Student: The target is a GIY-YIG nuclease family protein from Escherichia coli.

Target sequence: MKQQYLYLVYAVNRHTGNNAIKLGFTTNPSQRLQQLCKRNKHWQYSAMAVFKHPTKNYVKDDEQRIHEHFKRDRISSSYSFSESPTEHYNSYIDVDIFNTLIKLGYEWVNAPIQQQVPQSAMFEWC

Starting binder: SNYTLEELQNMSDEELLELIEKKIKELEKEIKTEKDKKRLKKKKYALRVLKNDLRRLRRMMKVPPDSPAYIAVRPRIIYSVHEAFKELQ

The two are predicted to dock like this:
């Protein structure tokens, strides 16, 4: 079974400046960030934090629990997200989501001082 | 408004809070009289980002500075503030 990771990524609406964070899972964090950047013409994604569980390879159940726990903080927008609109939240709860991941035993494996979205040209146009 | 990432990172949380609050007040006043549509749009964009960063900063300041959440979130707030200031240049 391939290792699954949880990730937390910031999104800023290119038109309005509205902020969001997305919690998701992937087997390939680098590829996922590139996909988000290429597919979304309204939202600029950046600063991905990647989380690995020390003993679990399958993390989708934990992702679903976190989404249910924070569902009152979900946002909607007239500008479409590239993936699942139910996975985006107000960015000011980022501390709370991060703390939840740590409490669930996840390890923050890409410790960024600053993590930029792949080249700004990738986000100009779809 | 011309701060580098390093300069912002080296500010205390209280200094950063003051800087963001000051910039928000300035933008709110400037928006009322801005005549150029392109500049107005950039100011409204930056204002929205900075108001969100202020909320993030206040929430981050409630957790211990040595906690993983604080360590992870602070650089992300700094980056967002820096990018918002760049929009105004």
């Amino acid at each position: 079974m391939k290792q699954q990771y949880l990730y937390l990524v910031y999104a800023v609406n290119r038109h309005t400046g509205n902020n969001a964070i997305k919690l998701g899972f992937t087997t390939n964090p680098s590829q996922r960030l590139q996909q988000l950047c290429k597919r979304n013409k309204h939202w600029q994604y950046s600063a991905m934090a990647v989380f690995k569980h020390p003993t679990k390879n399958y993390v989708k159940d934990d992702e679903q629990r976190i989404h249910e726990h924070f569902k009152r903080d979900r946002i909607s927008s007239s500008y479409s997200f590239s993936e699942s609109p139910t996975e985006h939240y107000n960015s000011y709860i980022d501390v709370d989501i991060f703390n939840t991941l740590i409490k669930l035993g996840y390890e923050w494996v890409n410790a960024p001082i600053q993590q930029q979205v792949p080249q700004s040209a990738m986000f100009e146009w779809c | 408004s011309n701060y580098t990432l390093e300069e912002l990172q080296n500010m205390s949380d209280e200094e950063l809070l003051e800087l963001i609050e000051k910039k928000i007040k300035e933008l709110e006043k400037e928006i009322k009289t801005e005549k150029d549509k392109k500049r107005l749009k950039k100011k409204k964009y930056a204002l929205r980002v900075l108001k969100n960063d202020l909320r993030r900063l206040r929430r981050m300041m409630k957790v211990p500075p040595d906690s993983p959440a604080y360590i992870a979130v602070r650089p992300r707030i700094i980056y967002s503030v820096h990018e918002a200031f760049k929009e105004l240049q």

Tutor: All structures and binding effects here are model predictions, with nothing measured in an assay.

Student: What does the binder mutation R59K do in the first trial?

Tutor: Predicted binding is about the same, so the starting design remains the running best. In binder helix 3, lysine keeps the salt bridge to target Asp96 but loses arginine's contact and backbone hydrogen bond with target Tyr92. Keeping the charge may be enough.

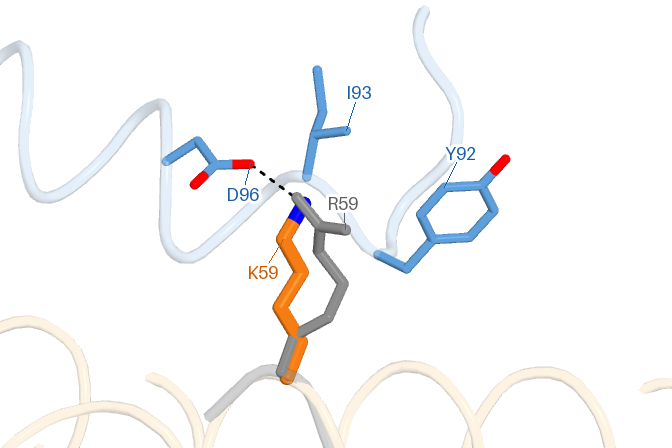
R59K beside target Tyr92, Ile93 and Asp96, with the old side chain gray, the new one orange and target residues blue. The close-ups each come from a single predicted structure, whose polar contacts are dashed; the discussion ignores those that don't recur across predictions.

Student: What about R48V, in the same helix?

Tutor: Predicted binding is stronger, and this becomes the running best. Valine still touches target Gly17 and Asn18, though the hydrogen bond to Asn18 goes, as does binder Asn52's to target Asn19. Binder Tyr45 and Pro75 gain contacts with target His15 and Phe123, respectively. A compact side chain may fit this spot more easily.

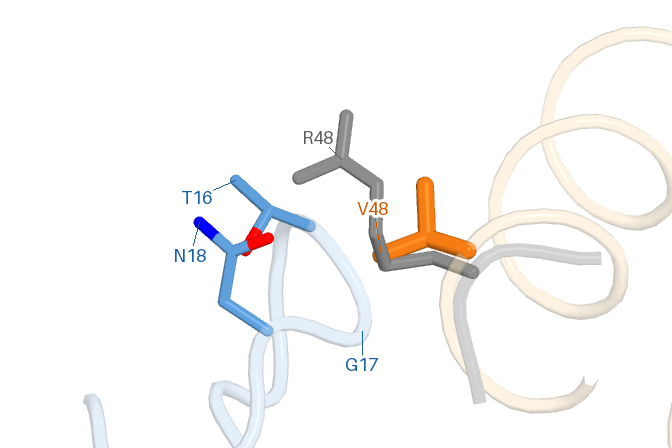
R48V with target Thr16, Gly17 and Asn18.

Student: And P68Y, in helix 4?

Tutor: The predicted effect is negative. Proline rests against target Phe98, whereas tyrosine meets Ile102 instead, and binder Ile71 loses target Trp108. The larger ring may unsettle the fit against these aromatics.

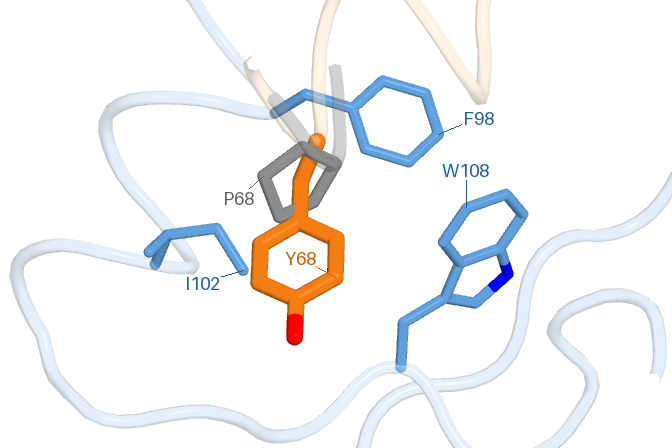
P68Y with target Phe98, Ile102 and Trp108.

Student: How does L5W+R56Y fare?

Tutor: It is far inferior by the score. Binder position 5, in helix 1, has no lasting target contact either way. At 56, in helix 3, tyrosine still meets target Tyr10, Ser91 and Tyr92 but lacks arginine's hydrogen bond to Tyr10 and salt bridge to Asp94. Binder Asn52 and Val73 also lose interactions. Neither mutation can be blamed alone.

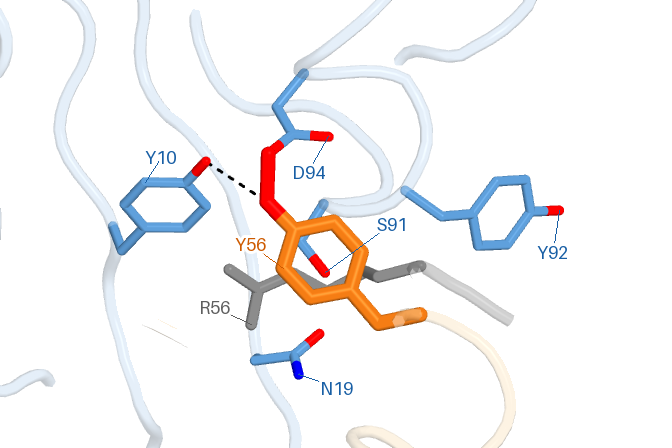
R56Y with target Tyr10, Asn19, Ser91, Tyr92 and Asp94.

Student: What happens with P68H?

Tutor: It is predicted to destabilize the complex. Like tyrosine, histidine trades target Phe98 for Ile102, and binder Tyr45 loses target Arg14. Both results suggest that compact proline suits this position better than an aromatic ring.

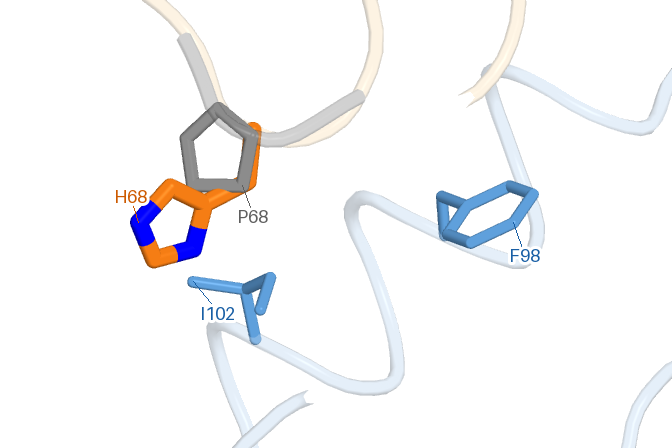
P68H with target Phe98 and Ile102.

Student: And A72W+S80Q, both in helix 4?

Tutor: The pair is superior by the score and becomes the running best. Ala72 touched target Phe98 and Trp108. Tryptophan also reaches Leu8, Tyr10, Ile21 and Ala49, and hydrogen-bonds to the Ala47 backbone, while binder Arg76 moves its hydrogen bond from there to target Ser46. Gln80 hydrogen-bonds to target Asn19, where serine had no steady partner. Filling a hydrophobic hollow plausibly helps, but the pair shares the credit.

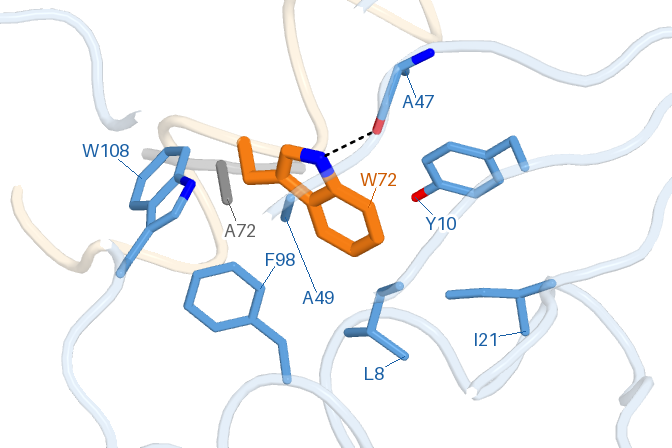
A72W with target Leu8, Tyr10, Ile21, Ala47, Ala49, Phe98 and Trp108.

Student: What does R56K do?

Tutor: The score is essentially level, so the running best stands. Lysine stays against target Ser91 and Tyr92 but gives up Tyr10 and the Asp94 salt bridge. Those losses alone therefore seem unlikely to explain the large drop with L5W+R56Y.

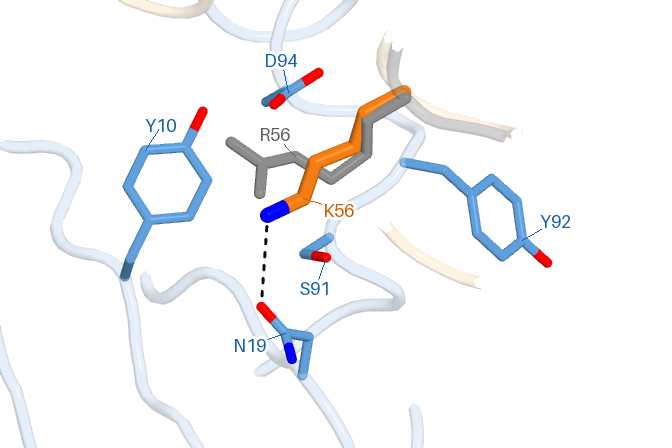
R56K with target Tyr10, Asn19, Ser91, Tyr92 and Asp94.

Student: How about R59M+V73K?

Tutor: Predicted binding is weaker. Met59 still touches target Tyr92 but loses the backbone hydrogen bond and the Asp96 salt bridge. In helix 4, Lys73 adds a salt bridge to target Asp94, which valine only touched. Binder Asn52 and Arg56 lose their interactions with target Ser91. Removing the charge at 59 may be costly, though lysine could also fit poorly at 73.

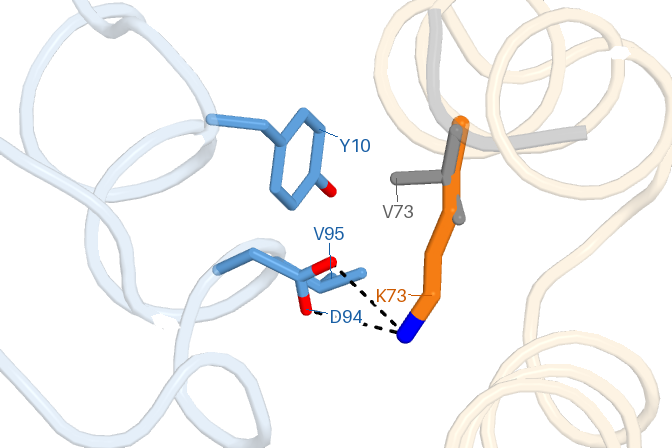
V73K with target Tyr10, Asp94 and Val95.

Student: And N52T, in helix 3?

Tutor: The predicted effect is neutral. Threonine keeps the contact with target Asn19 and drops the hydrogen bond to Ser91, which appears dispensable.

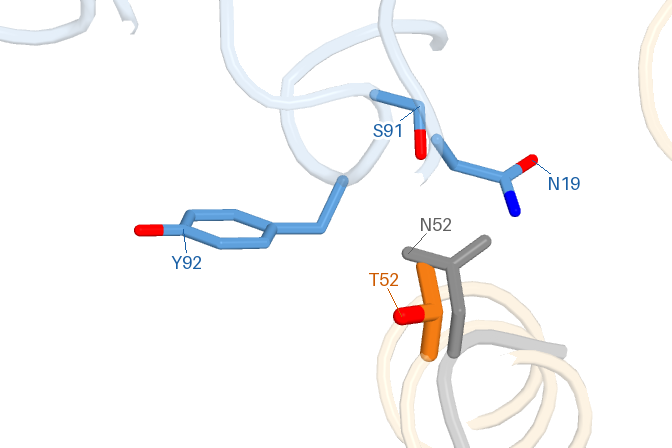
N52T with target Asn19, Ser91 and Tyr92.

Student: What comes of I71L?

Tutor: Predicted binding hardly changes. This helix 4 position still leans on target Trp108, and leucine also reaches Gln115. Either hydrophobic shape seems to serve.

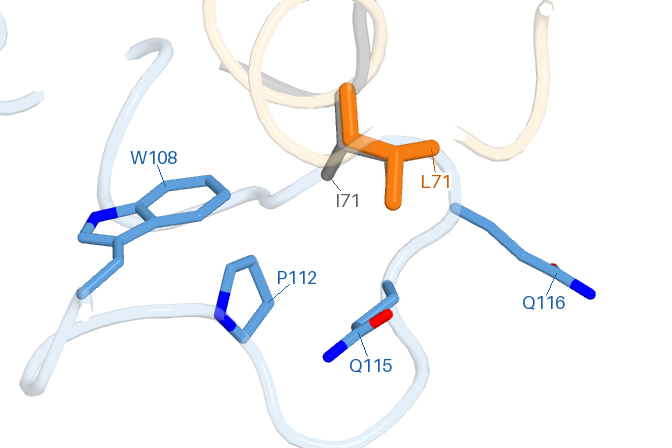
I71L with target Trp108, Pro112, Gln115 and Gln116.

Student: What about N52A?

Tutor: It roughly ties with the running best, which stays. Even alanine touches target Asn19, and losing the Ser91 hydrogen bond again has no evident cost.

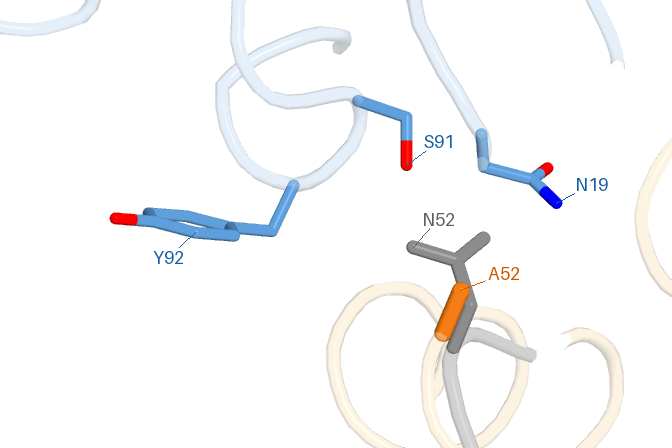
N52A with target Asn19, Ser91 and Tyr92.

Student: How does R55K+A69L turn out?

Tutor: Predicted binding is much weaker. In helix 3, Lys55 loses arginine's contact and hydrogen bond with target Tyr92. In helix 4, Leu69 meets target Val95 and Phe98, just as alanine did. Binder Tyr45 and Arg56 lose hydrogen bonds to target Asn13 and Tyr10, respectively. Leucine may crowd a snug spot and shift the binder, but this trial cannot separate the mutations.

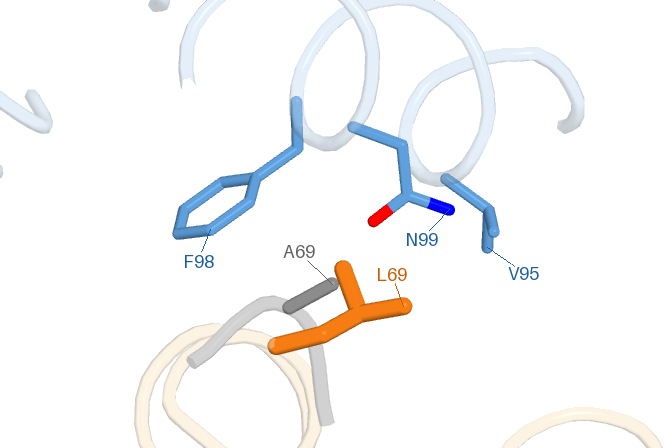
A69L with target Val95, Phe98 and Asn99.

Student: And V48I+V63A?

Tutor: The pair is predicted to destabilize the complex. Ile48 meets target Gly17 and Asn18 as valine did, and binder loop position 63 only grazes target Val95 either way. Binder Ser67 gains a hydrogen bond to target Asn99, while binder Pro68 loses target Trp108. These contacts offer no clear explanation.

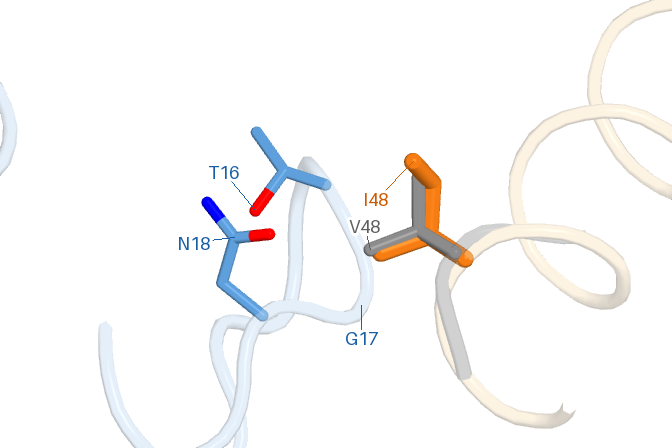
V48I with target Thr16, Gly17 and Asn18.

Student: What does P75N+R76E do in helix 4?

Tutor: The score barely moves, so neither is carried forward. Asn75 touches target Phe123, where proline had no steady contact. Glu76 keeps target Tyr10 and Ala47 but loses Trp125 and the Ser46 hydrogen bond. The charge reversal is tolerated, at least in this pairing.

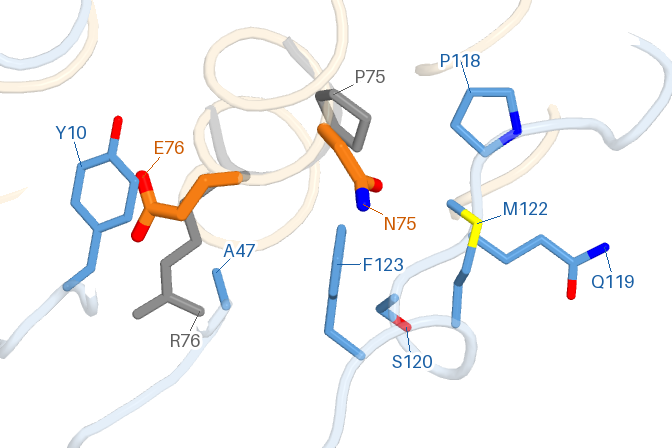
P75N+R76E with target Tyr10, Ala47, Pro118, Gln119, Ser120, Met122 and Phe123.

Student: And Q80E?

Tutor: The predicted effect is positive, making this the running best. Glutamate hydrogen-bonds to target Asn19 as glutamine did, while binder Tyr79 loses target Trp125. A charged acceptor may make a better hydrogen bond, though the contacts alone do not explain the gain.

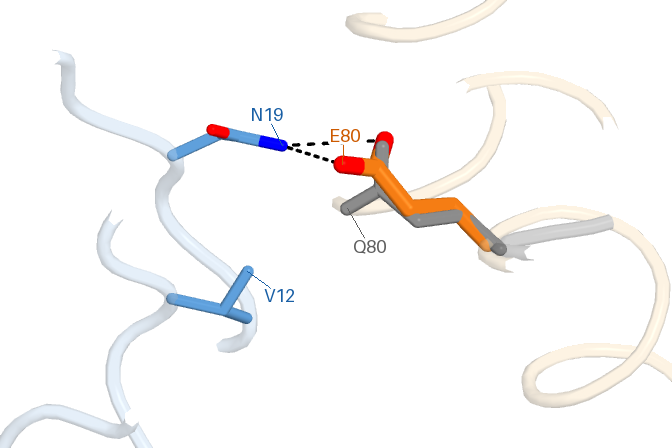
Q80E with target Val12 and Asn19.

Student: What about R55A?

Tutor: Predicted binding is about level, and the running best stays. Alanine touches target Tyr92 as arginine did. The long side chain seems unnecessary, which casts suspicion on A69L in the earlier pair, without proving it responsible.

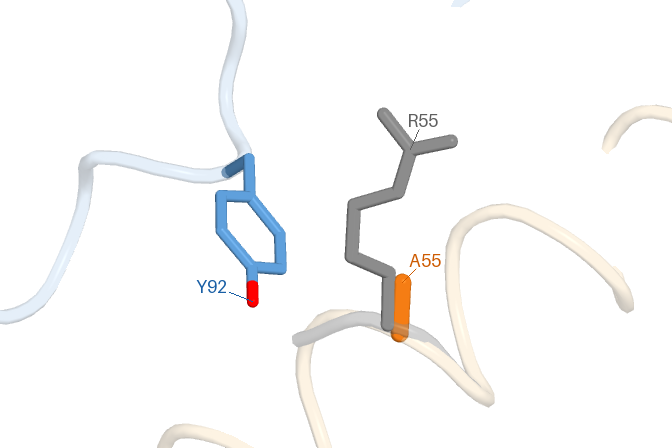
R55A with target Tyr92.

Student: Which design is best overall?

Tutor: The one carrying R48V+A72W+S80E, with position 80 changed by way of glutamine. Its predicted binding is far stronger than the starting design's, and its interface is modelled with confidence.

Final binder: SNYTLEELQNMSDEELLELIEKKIKELEKEIKTEKDKKRLKKKKYALVVLKNDLRRLRRMMKVPPDSPAYIWVRPRIIYEVHEAFKELQ

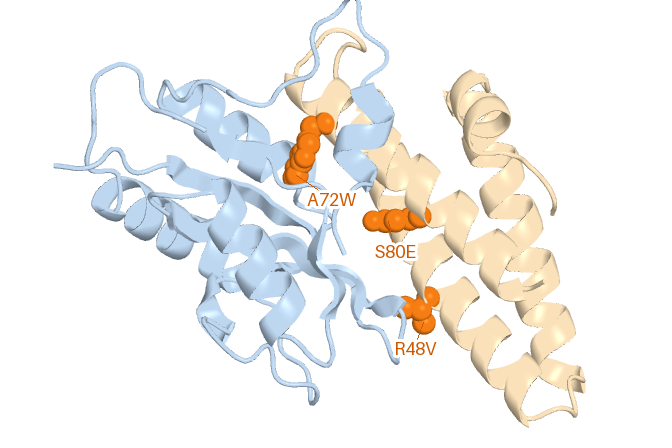
The final complex, with the target pale blue, the binder pale orange and side chains that differ from the start as orange spheres.

Student: What does this target want from a binder?

Tutor: The predictions favor an interface carried by binder helices 3 and 4. In helix 3, Tyr45 and a compact Val48 lie along the target's Asn13 to Asn18 stretch, while Arg56 and Arg59 face target Asp94 and Asp96. Lysine serves at either 56 or 59.

In helix 4, they favor a large aromatic at 72 for the hollow around target Tyr10, Phe98 and Trp108, although tryptophan arrived with another mutation. Around it sit compact Pro68 and Ala69 and a hydrophobic residue at 71, and glutamate at 80 pairs with target Asn19. Positions 52 and 55 each tolerate alanine.

The clearest thing to avoid is tyrosine or histidine at 68. Tyrosine at 56, leucine at 69, methionine at 59, lysine at 73, isoleucine at 48 and alanine at 63 also call for caution, though each lowers predicted binding only as part of a pair and is never tried alone.